Engineer: What is the target?

Analyst: An EcoEI R protein C-terminal domain-containing protein from Photobacterium, possibly just one domain of it. Our binder is a nanobody.

Engineer: Here are the sequences, each numbered sequentially along its chain.

Target: MNIILIARRLSRPCSTHGNDVILLSYLKTIKDELGVLAEEKKLSNLLKNEYENILNEIAGYEFMSEKERHLKFIGFGNRVESVVEQLINITT

Starting nanobody: DVQLQASGGGSVQAGGSLRLSCVASQNLPRNTEVGWYRQVPGSQRERVALIAVTKEFYAGSVEGRFTISRDNAKNSIYLQMNNLKPEDSAVYYCRADYRREYWGQGTQVTVSS

Predicted complex (target, then binder):
Amino acid sequence: MNIILIARRLSRPCSTHGNDVILLSYLKTIKDELGVLAEEKKLSNLLKNEYENILNEIAGYEFMSEKERHLKFIGFGNRVESVVEQLINITT
Amino acid sequence: DVQLQASGGGSVQAGGSLRLSCVASQNLPRNTEVGWYRQVPGSQRERVALIAVTKEFYAGSVEGRFTISRDNAKNSIYLQMNNLKPEDSAVYYCRADYRREYWGQGTQVTVSS
């Protein structure tokens, strides 16, 4: 999946040191595609909380120091993958 | 399409307060990212304040002085600006981001010494 690959790039040290324009574009892509997957679905409280945490962290990215970005986005790829898999498995 | 209409700008003495309002033409989902930006001619538009789903973020230059809020029942986004300084003078734009960006037309804030 494209957004899982993108999220894994954001977890890598080199992707957090490079080009902010590209990085912000990746974050927006993840946010938008998760929104499409979640649209009109009934989420468990646990899944809803993690989904909303991801959205808050994406929005806060531009307000973080580079140290905060690195610590916050360790394992981000695994978290996005988990949310995607759970969203896909919900039938509408 | 969603249209955003900003208002509440004006002229005020340093140390004064203003409250900006931004009204959306239709309901925005509660997880819509909303915010205020400002721009001085010849400079890039800068982020001032943002509401994500449950968290607020502020630029360091305004933290403690400005408060962003939203009222989903009124489709409105607010910026309370206290202890205004001449360097806060700019055109202020509201923004909403739900699958695409929507921008207000801007409202001028002028702070005199």
């Amino acid at each position: 999946m494209n957004i899982i690959l993108i999220a894994r790039r954001l977890s890598r040290p080199c992707s957090t040191h490079g080009n902010d324009v590209i990085l912000l574009s990746y974050l927006k892509t993840i946010k938008d595609e998760l929104g499409v997957l979640a649209e009109e679905k009934k989420l468990s409280n646990l899944l809803k909380n993690e989904y909303e945490n991801i959205l808050n962290e994406i929005a806060g990215y531009e307000f973080m120091s580079e140290k905060e970005r690195h610590l916050k986005f360790i394992g981000f790829g695994n978290r996005v993958e988990s949310v995607v898999e759970q969203l896909i498995n919900i039938t509408t | 399409d969603v249209q955003l209409q900003a208002s509440g700008g004006g002229s005020v003495q340093a140390g004064g307060s203003l409250r900006l309002s931004c009204v959306a033409s239709q309901n925005l989902p509660r997880n819509t990212e909303v915010g205020w930006y400002r721009q001085v001619p010849g400079s890039q538009r800068e982020r001032v304040a943002l509401i994500a789903v449950t968290k607020e973020f502020y630029a360091g230059s305004v933290e403690g002085r400005f408060t962003i809020s939203r009222d989903n029942a009124k489709n409105s986004i607010y910026l309370q600006m206290n202890n205004l300084k001449p360097e806060d003078s700019a055109v202020y734009y509201c923004r909403a981001d739900y699958r695409r960006e929507y921008w207000g037309q801007g409202t001028q804030v002028t702070v005199s010494s």

Where is the site?

Analyst: On a mostly helical surface spanning target K28 to E39 and Y51 to F63, which mixes charged and hydrophobic side chains. All structures and binding effects here are computed, not measured, and may be mistaken.

Engineer: Each step changes the binder and is compared with the best design so far, the reference. Should T54D with K55L be avoided?

Analyst: Not necessarily; the pair is predicted to be neutral. In CDR2, D54 keeps one hydrogen bond to target N56 but loses threonine's backbone bond, while L55 rests against N56 as lysine does. The starting design remains the reference.

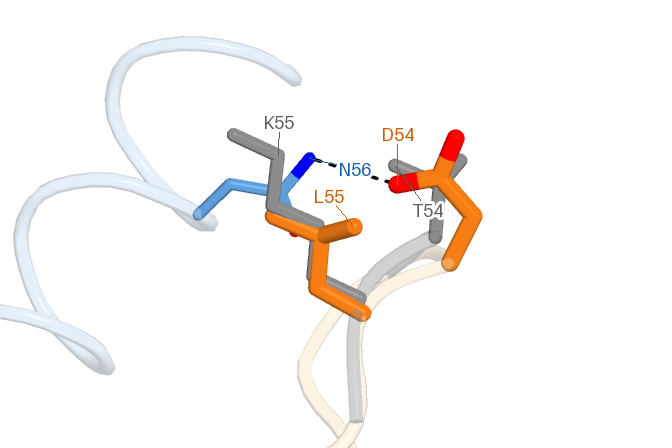
T54D and K55L beside target N56, with old side chains gray, new ones orange and target residues blue. Each close-up shows one of several predicted models, with close polar atoms joined by dashes; a bond that most other predictions lack is treated as absent in the text.

Engineer: Up, down or flat: binding after E33W, V53Q and R99Y?

Analyst: Far down in the prediction, with no reliable pose. In the reference, CDR1's E33 only grazes the target, V53 packs against target E52 and L55, and CDR3's R99 forms a salt bridge with target E39. Tyrosine cannot supply that charge, and glutamine makes a greasy contact polar, but the effects are inseparable here.

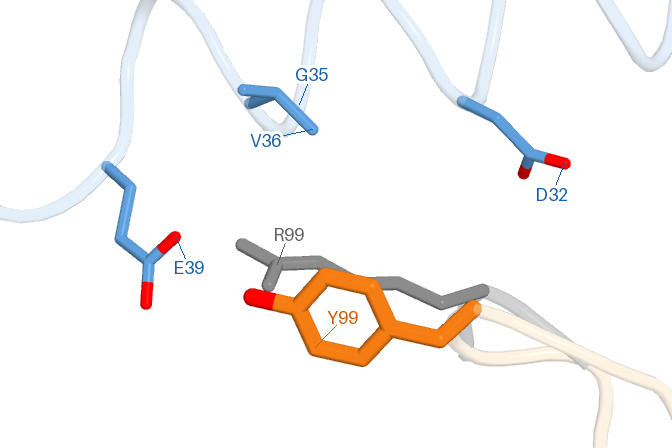
R99Y, laid onto the reference pose, with target D32, G35, V36 and E39.

Engineer: Is F57I with Y58H and R99F an upgrade?

Analyst: No, a large predicted downgrade, and the binder cannot be placed confidently. Y58 has little contact to lose, but F57's ring lies across target A59, G60 and F63. Shrinking it while removing R99's charge may weaken two separate footholds.

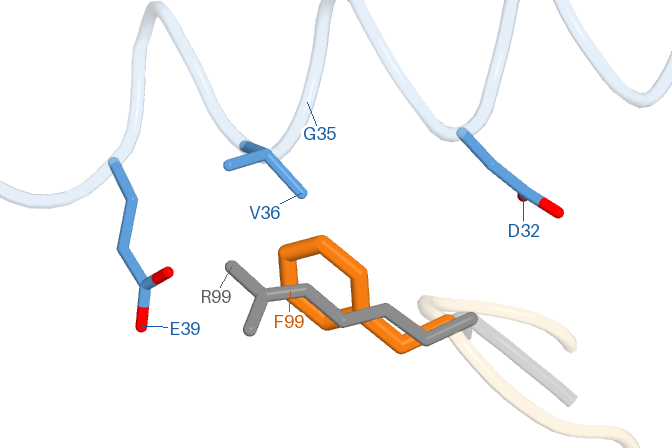
R99F near target D32, G35, V36 and E39.

Engineer: Would the R30N variant be a stronger or a weaker candidate?

Analyst: Neither; it seems equivalent in the model. CDR1's R30 pairs with target E52 but also sits near the like-charged K48. Asparagine makes no lasting contact, so perhaps an attraction and a repulsion vanish together.

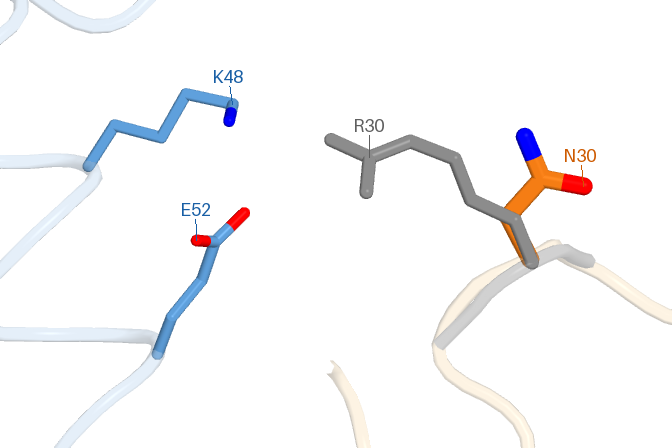
R30N with target K48 and E52.

Engineer: True or false: T54Y, K55R and Y58S together make a weaker binder.

Analyst: True, it is predicted to be much weaker, without a dependable pose. T54 and K55 both meet target N56 in the reference. A bulky tyrosine might disrupt the hydrogen bonding there, though it is not tested alone.

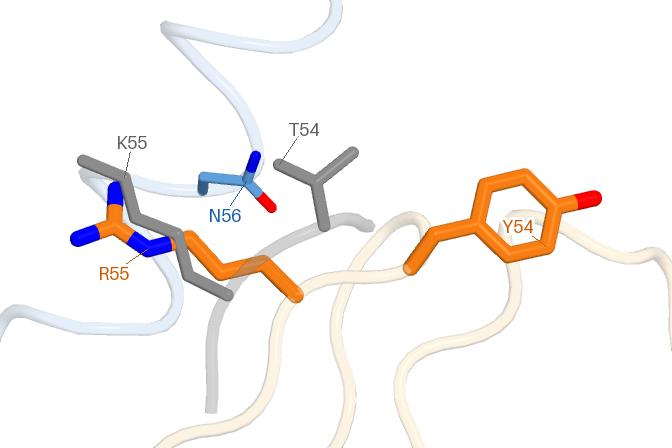
T54Y and K55R around target N56.

Engineer: Should F57N with Y58A be avoided?

Analyst: Yes, predicted binding drops sharply and the pose becomes uncertain. Small, polar asparagine is a poor substitute for a ring covering target A59, G60 and F63. Y58 merely brushes F63, but it could help shape the binder, so either change may contribute.

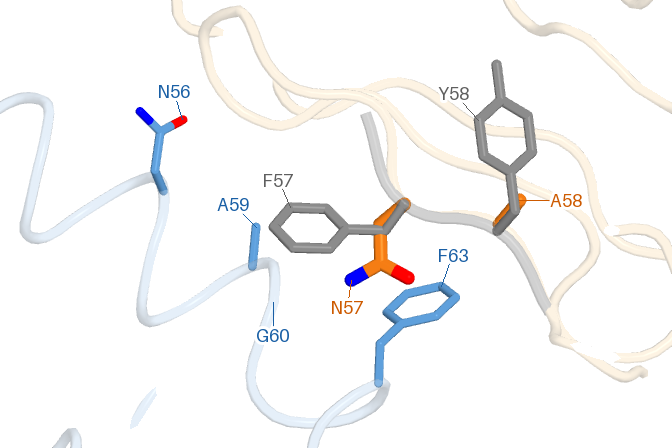
F57N and Y58A, laid onto the reference pose, with target N56, A59, G60 and F63.

Engineer: Does binding go up, go down or stay flat after R30G and F57W?

Analyst: Flat, by the prediction. G30 gives up arginine's contacts. W57 still covers target G60 and F63, trades A59 for M64 and hydrogen bonds to N56's backbone, so a larger aromatic appears to fit. Framework residue R47 exchanges its salt bridge with target E62 for a bond to that residue's backbone.

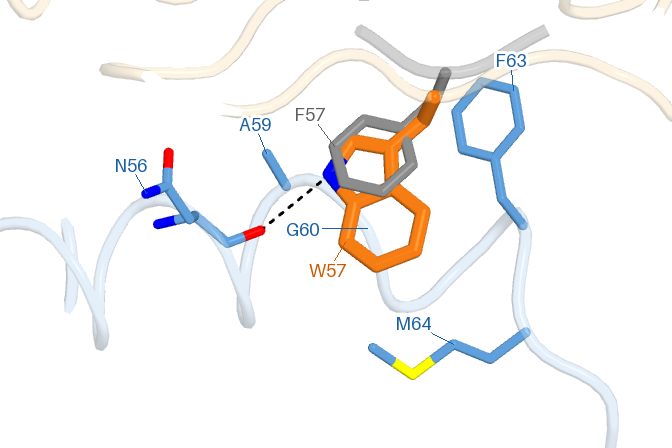
F57W with target N56, A59, G60, F63 and M64.

Engineer: Is E33W alone an upgrade?

Analyst: No, more of a predicted sidegrade. Where glutamate hardly reaches the target, tryptophan packs against K31, L55, I58 and A59. Target E62's salt bridge also passes from binder R47 to R95. The added packing brings no clear gain, but the earlier triple's loss probably involves V53Q or R99Y.

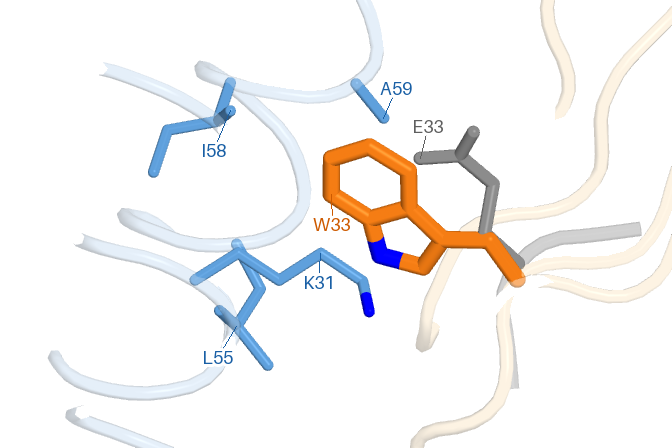
E33W with target K31, L55, I58 and A59.

Engineer: Would L50Q make a stronger or a weaker candidate?

Analyst: Weaker, it seems, and the model finds no convincing pose. CDR2's L50 sits against target A59 and F63. Glutamine probably gives up some of that hydrophobic contact without offering anything in return.

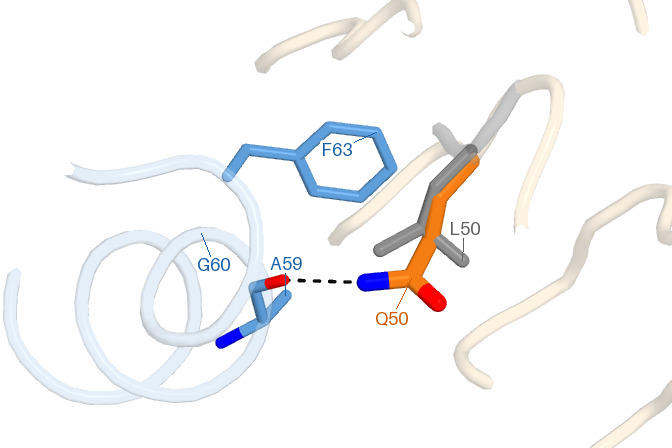
L50Q with target A59, G60 and F63.

Engineer: True or false: V53L with T54Y weakens binding.

Analyst: True, predicted binding falls steeply, leaving no trustworthy pose. In the reference, both residues hydrogen bond to target N56, and V53 also touches E52 and L55. Both variants containing T54Y fare badly, which suggests crowding at position 54 without proving it.

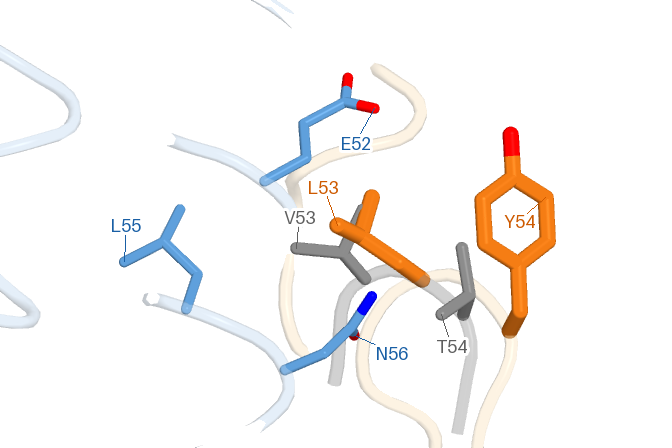
V53L and T54Y with target E52, L55 and N56.

Engineer: Should A52H with Y58K be avoided?

Analyst: Yes, expected binding drops heavily, and the binder's placement is unresolved. CDR2's small A52 tucks against target N56, where histidine may lack room. Replacing the peripheral Y58 could also matter.

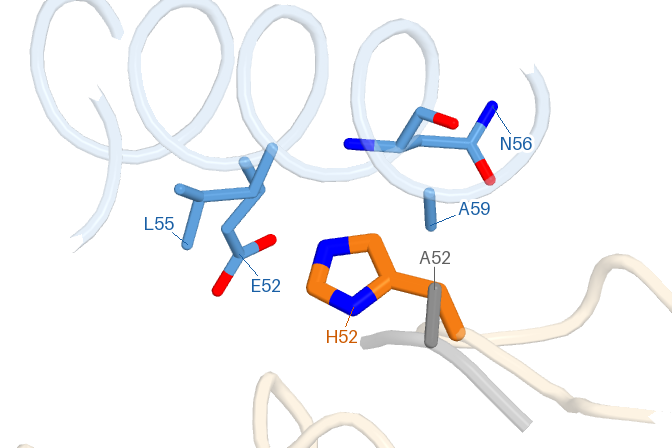
A52H with target E52, L55, N56 and A59.

Engineer: Up, down or flat after E33D and A59F?

Analyst: Far down, as modelled, with no firm pose. Binder E33 only skims target K31 and A59, and the binder's own A59 only skims F63. Those faint contacts do not explain the loss.

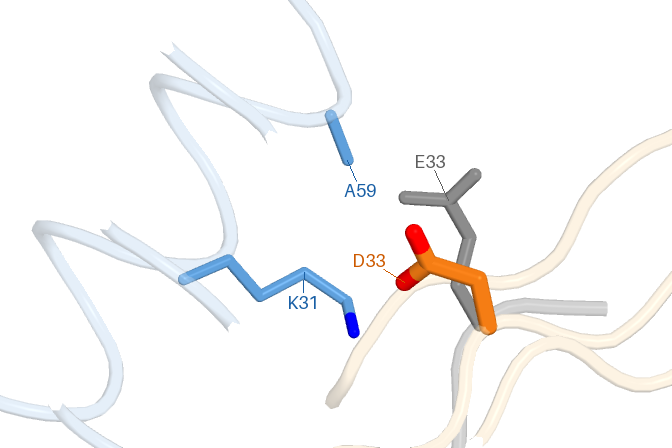
E33D with target K31 and A59.

Engineer: Is L50R an upgrade?

Analyst: Yes, a predicted upgrade. Arginine keeps leucine's packing on target A59 and F63, then adds a hydrogen bond to A59's backbone and a salt bridge with E62. Its long stem seems to suit the hydrophobic patch while its charged tip reaches an acid that neutral glutamine cannot pair with as well. Binder N31 and E33 also settle against target L55 and A59, respectively. This becomes the reference.

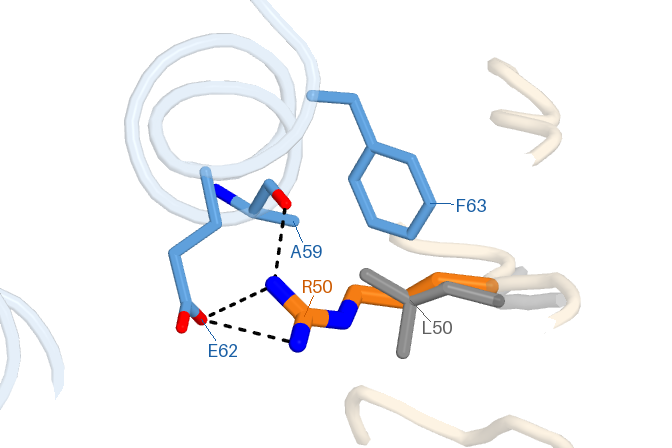
L50R with target A59, E62 and F63.

Engineer: Would R50L with F57Y and Y98R be a stronger or a weaker candidate?

Analyst: Weaker, the prediction suggests. Y57 preserves the ring's packing and bonds to target N56's backbone, and CDR3's R98 reaches target E39 where tyrosine has no stable contact. But L50 loses both of arginine's polar links, and R47 also loses its salt bridge to target E62. Those losses plausibly outweigh the gains.

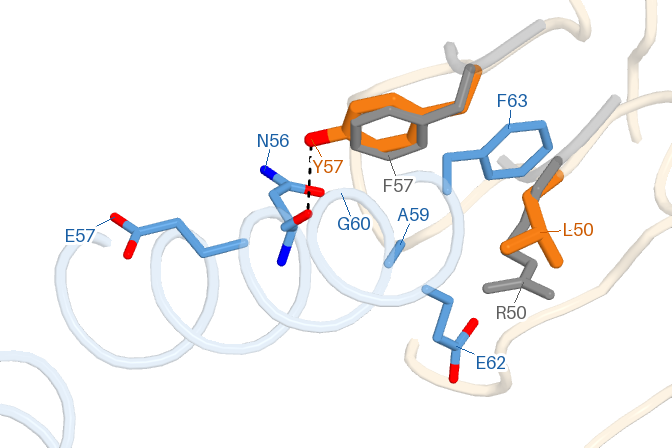
F57Y and R50L with target N56, E57, A59, G60, E62 and F63.

Engineer: True or false: N31Y with T54S makes a weaker binder.

Analyst: False, it is predicted to be stronger. In CDR1, N31 hydrogen bonds to target Y51 and touches L55; tyrosine spreads over Y51, E52 and L55 and bonds to E52. Serine retains threonine's bonds to target N56, and binder V53 now packs there too. The ring's broader contact is a likely reason, though neither change is isolated. Both enter the reference.

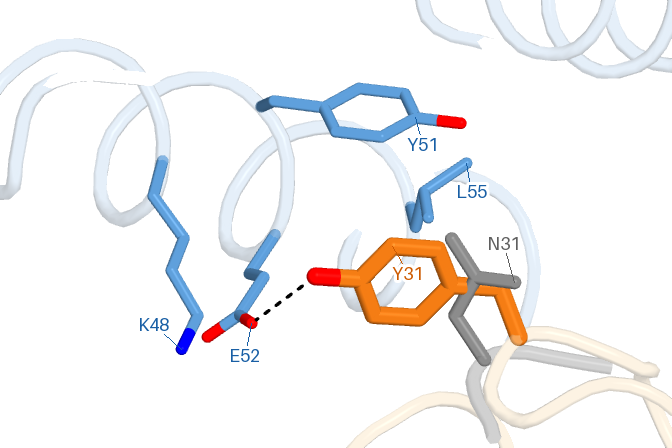
N31Y with target K48, Y51, E52 and L55.

Engineer: Should R30V with R50L be avoided?

Analyst: Yes, computed binding drops a long way. V30 loses the salt bridge to target E52, L50 keeps its packing but loses the links to target E62 and A59's backbone, and V53 stops packing on N56. Since other replacements of R30 are tolerated, R50L is the likelier cause.

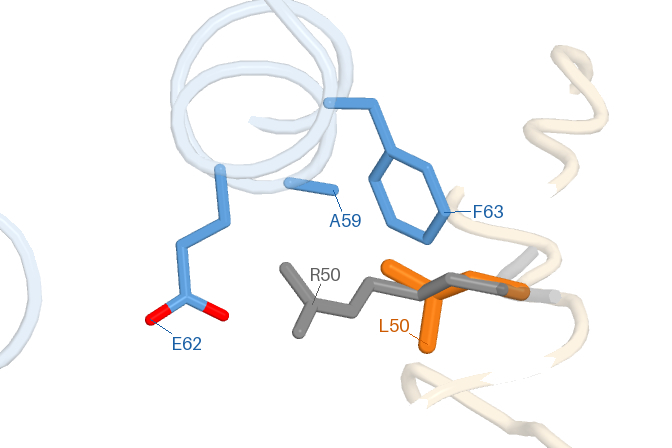
R50L with target A59, E62 and F63.

Engineer: Up, down or flat: binding after E33F, V53L and Y98L?

Analyst: Up, in the prediction. Binder E33 packs only on target A59, whereas phenylalanine covers K31, L55, I58 and A59. L53 keeps target E52 and L55 but lets go of N56, and L98 just grazes K31 and D32. Binder Y31 shifts from target Y51 and E52 to D32 and G35. Tryptophan fills the same patch as F33 without a gain, so the credit stays with the combination, which becomes the reference.

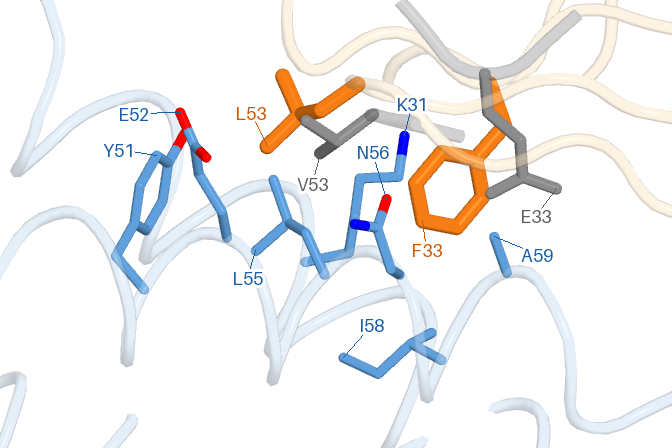
V53L and E33F with target K31, Y51, E52, L55, N56, I58 and A59.

Engineer: Which design is best overall?

Analyst: That one, carrying N31Y, E33F, L50R, V53L, T54S and Y98L. It is predicted to bind far better than the start, with a confidently modelled interface.

Its sequence: DVQLQASGGGSVQAGGSLRLSCVASQNLPRYTFVGWYRQVPGSQRERVARIALSKEFYAGSVEGRFTISRDNAKNSIYLQMNNLKPEDSAVYYCRADLRREYWGQGTQVTVSS

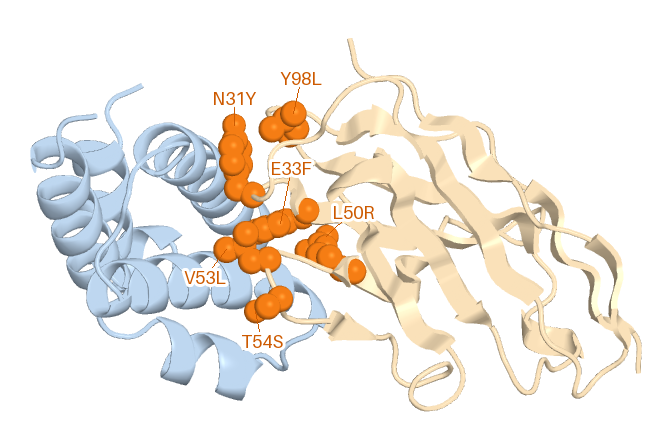
The whole final complex, with the target pale blue, the binder pale orange and side chains that differ from the start as orange spheres.

Engineer: So what does this target want from a binder?

Analyst: The predictions favor hydrophobic cover along the helix from target L55 to F63, edged with polar partners. The clearest preference is arginine at binder position 50, packing on target A59 and F63 and joining R47 at E62. They also favor an aromatic at 57, and the best design adds rings at 31 and 33 and an aliphatic side chain at 53.

Facing target N56, they favor a small residue at 52 and a small hydrogen bonder at 54. In CDR3, D97 holds target K31, and R99 finds an acid, target E39 at the start and target E33 in the best design. Position 30 looks flexible.

They disfavor glutamine or a return to leucine at 50. Bulk at 52 or 54, losing the ring at 57, and replacing Y58 or R99 also look risky, though that evidence comes only from combined changes.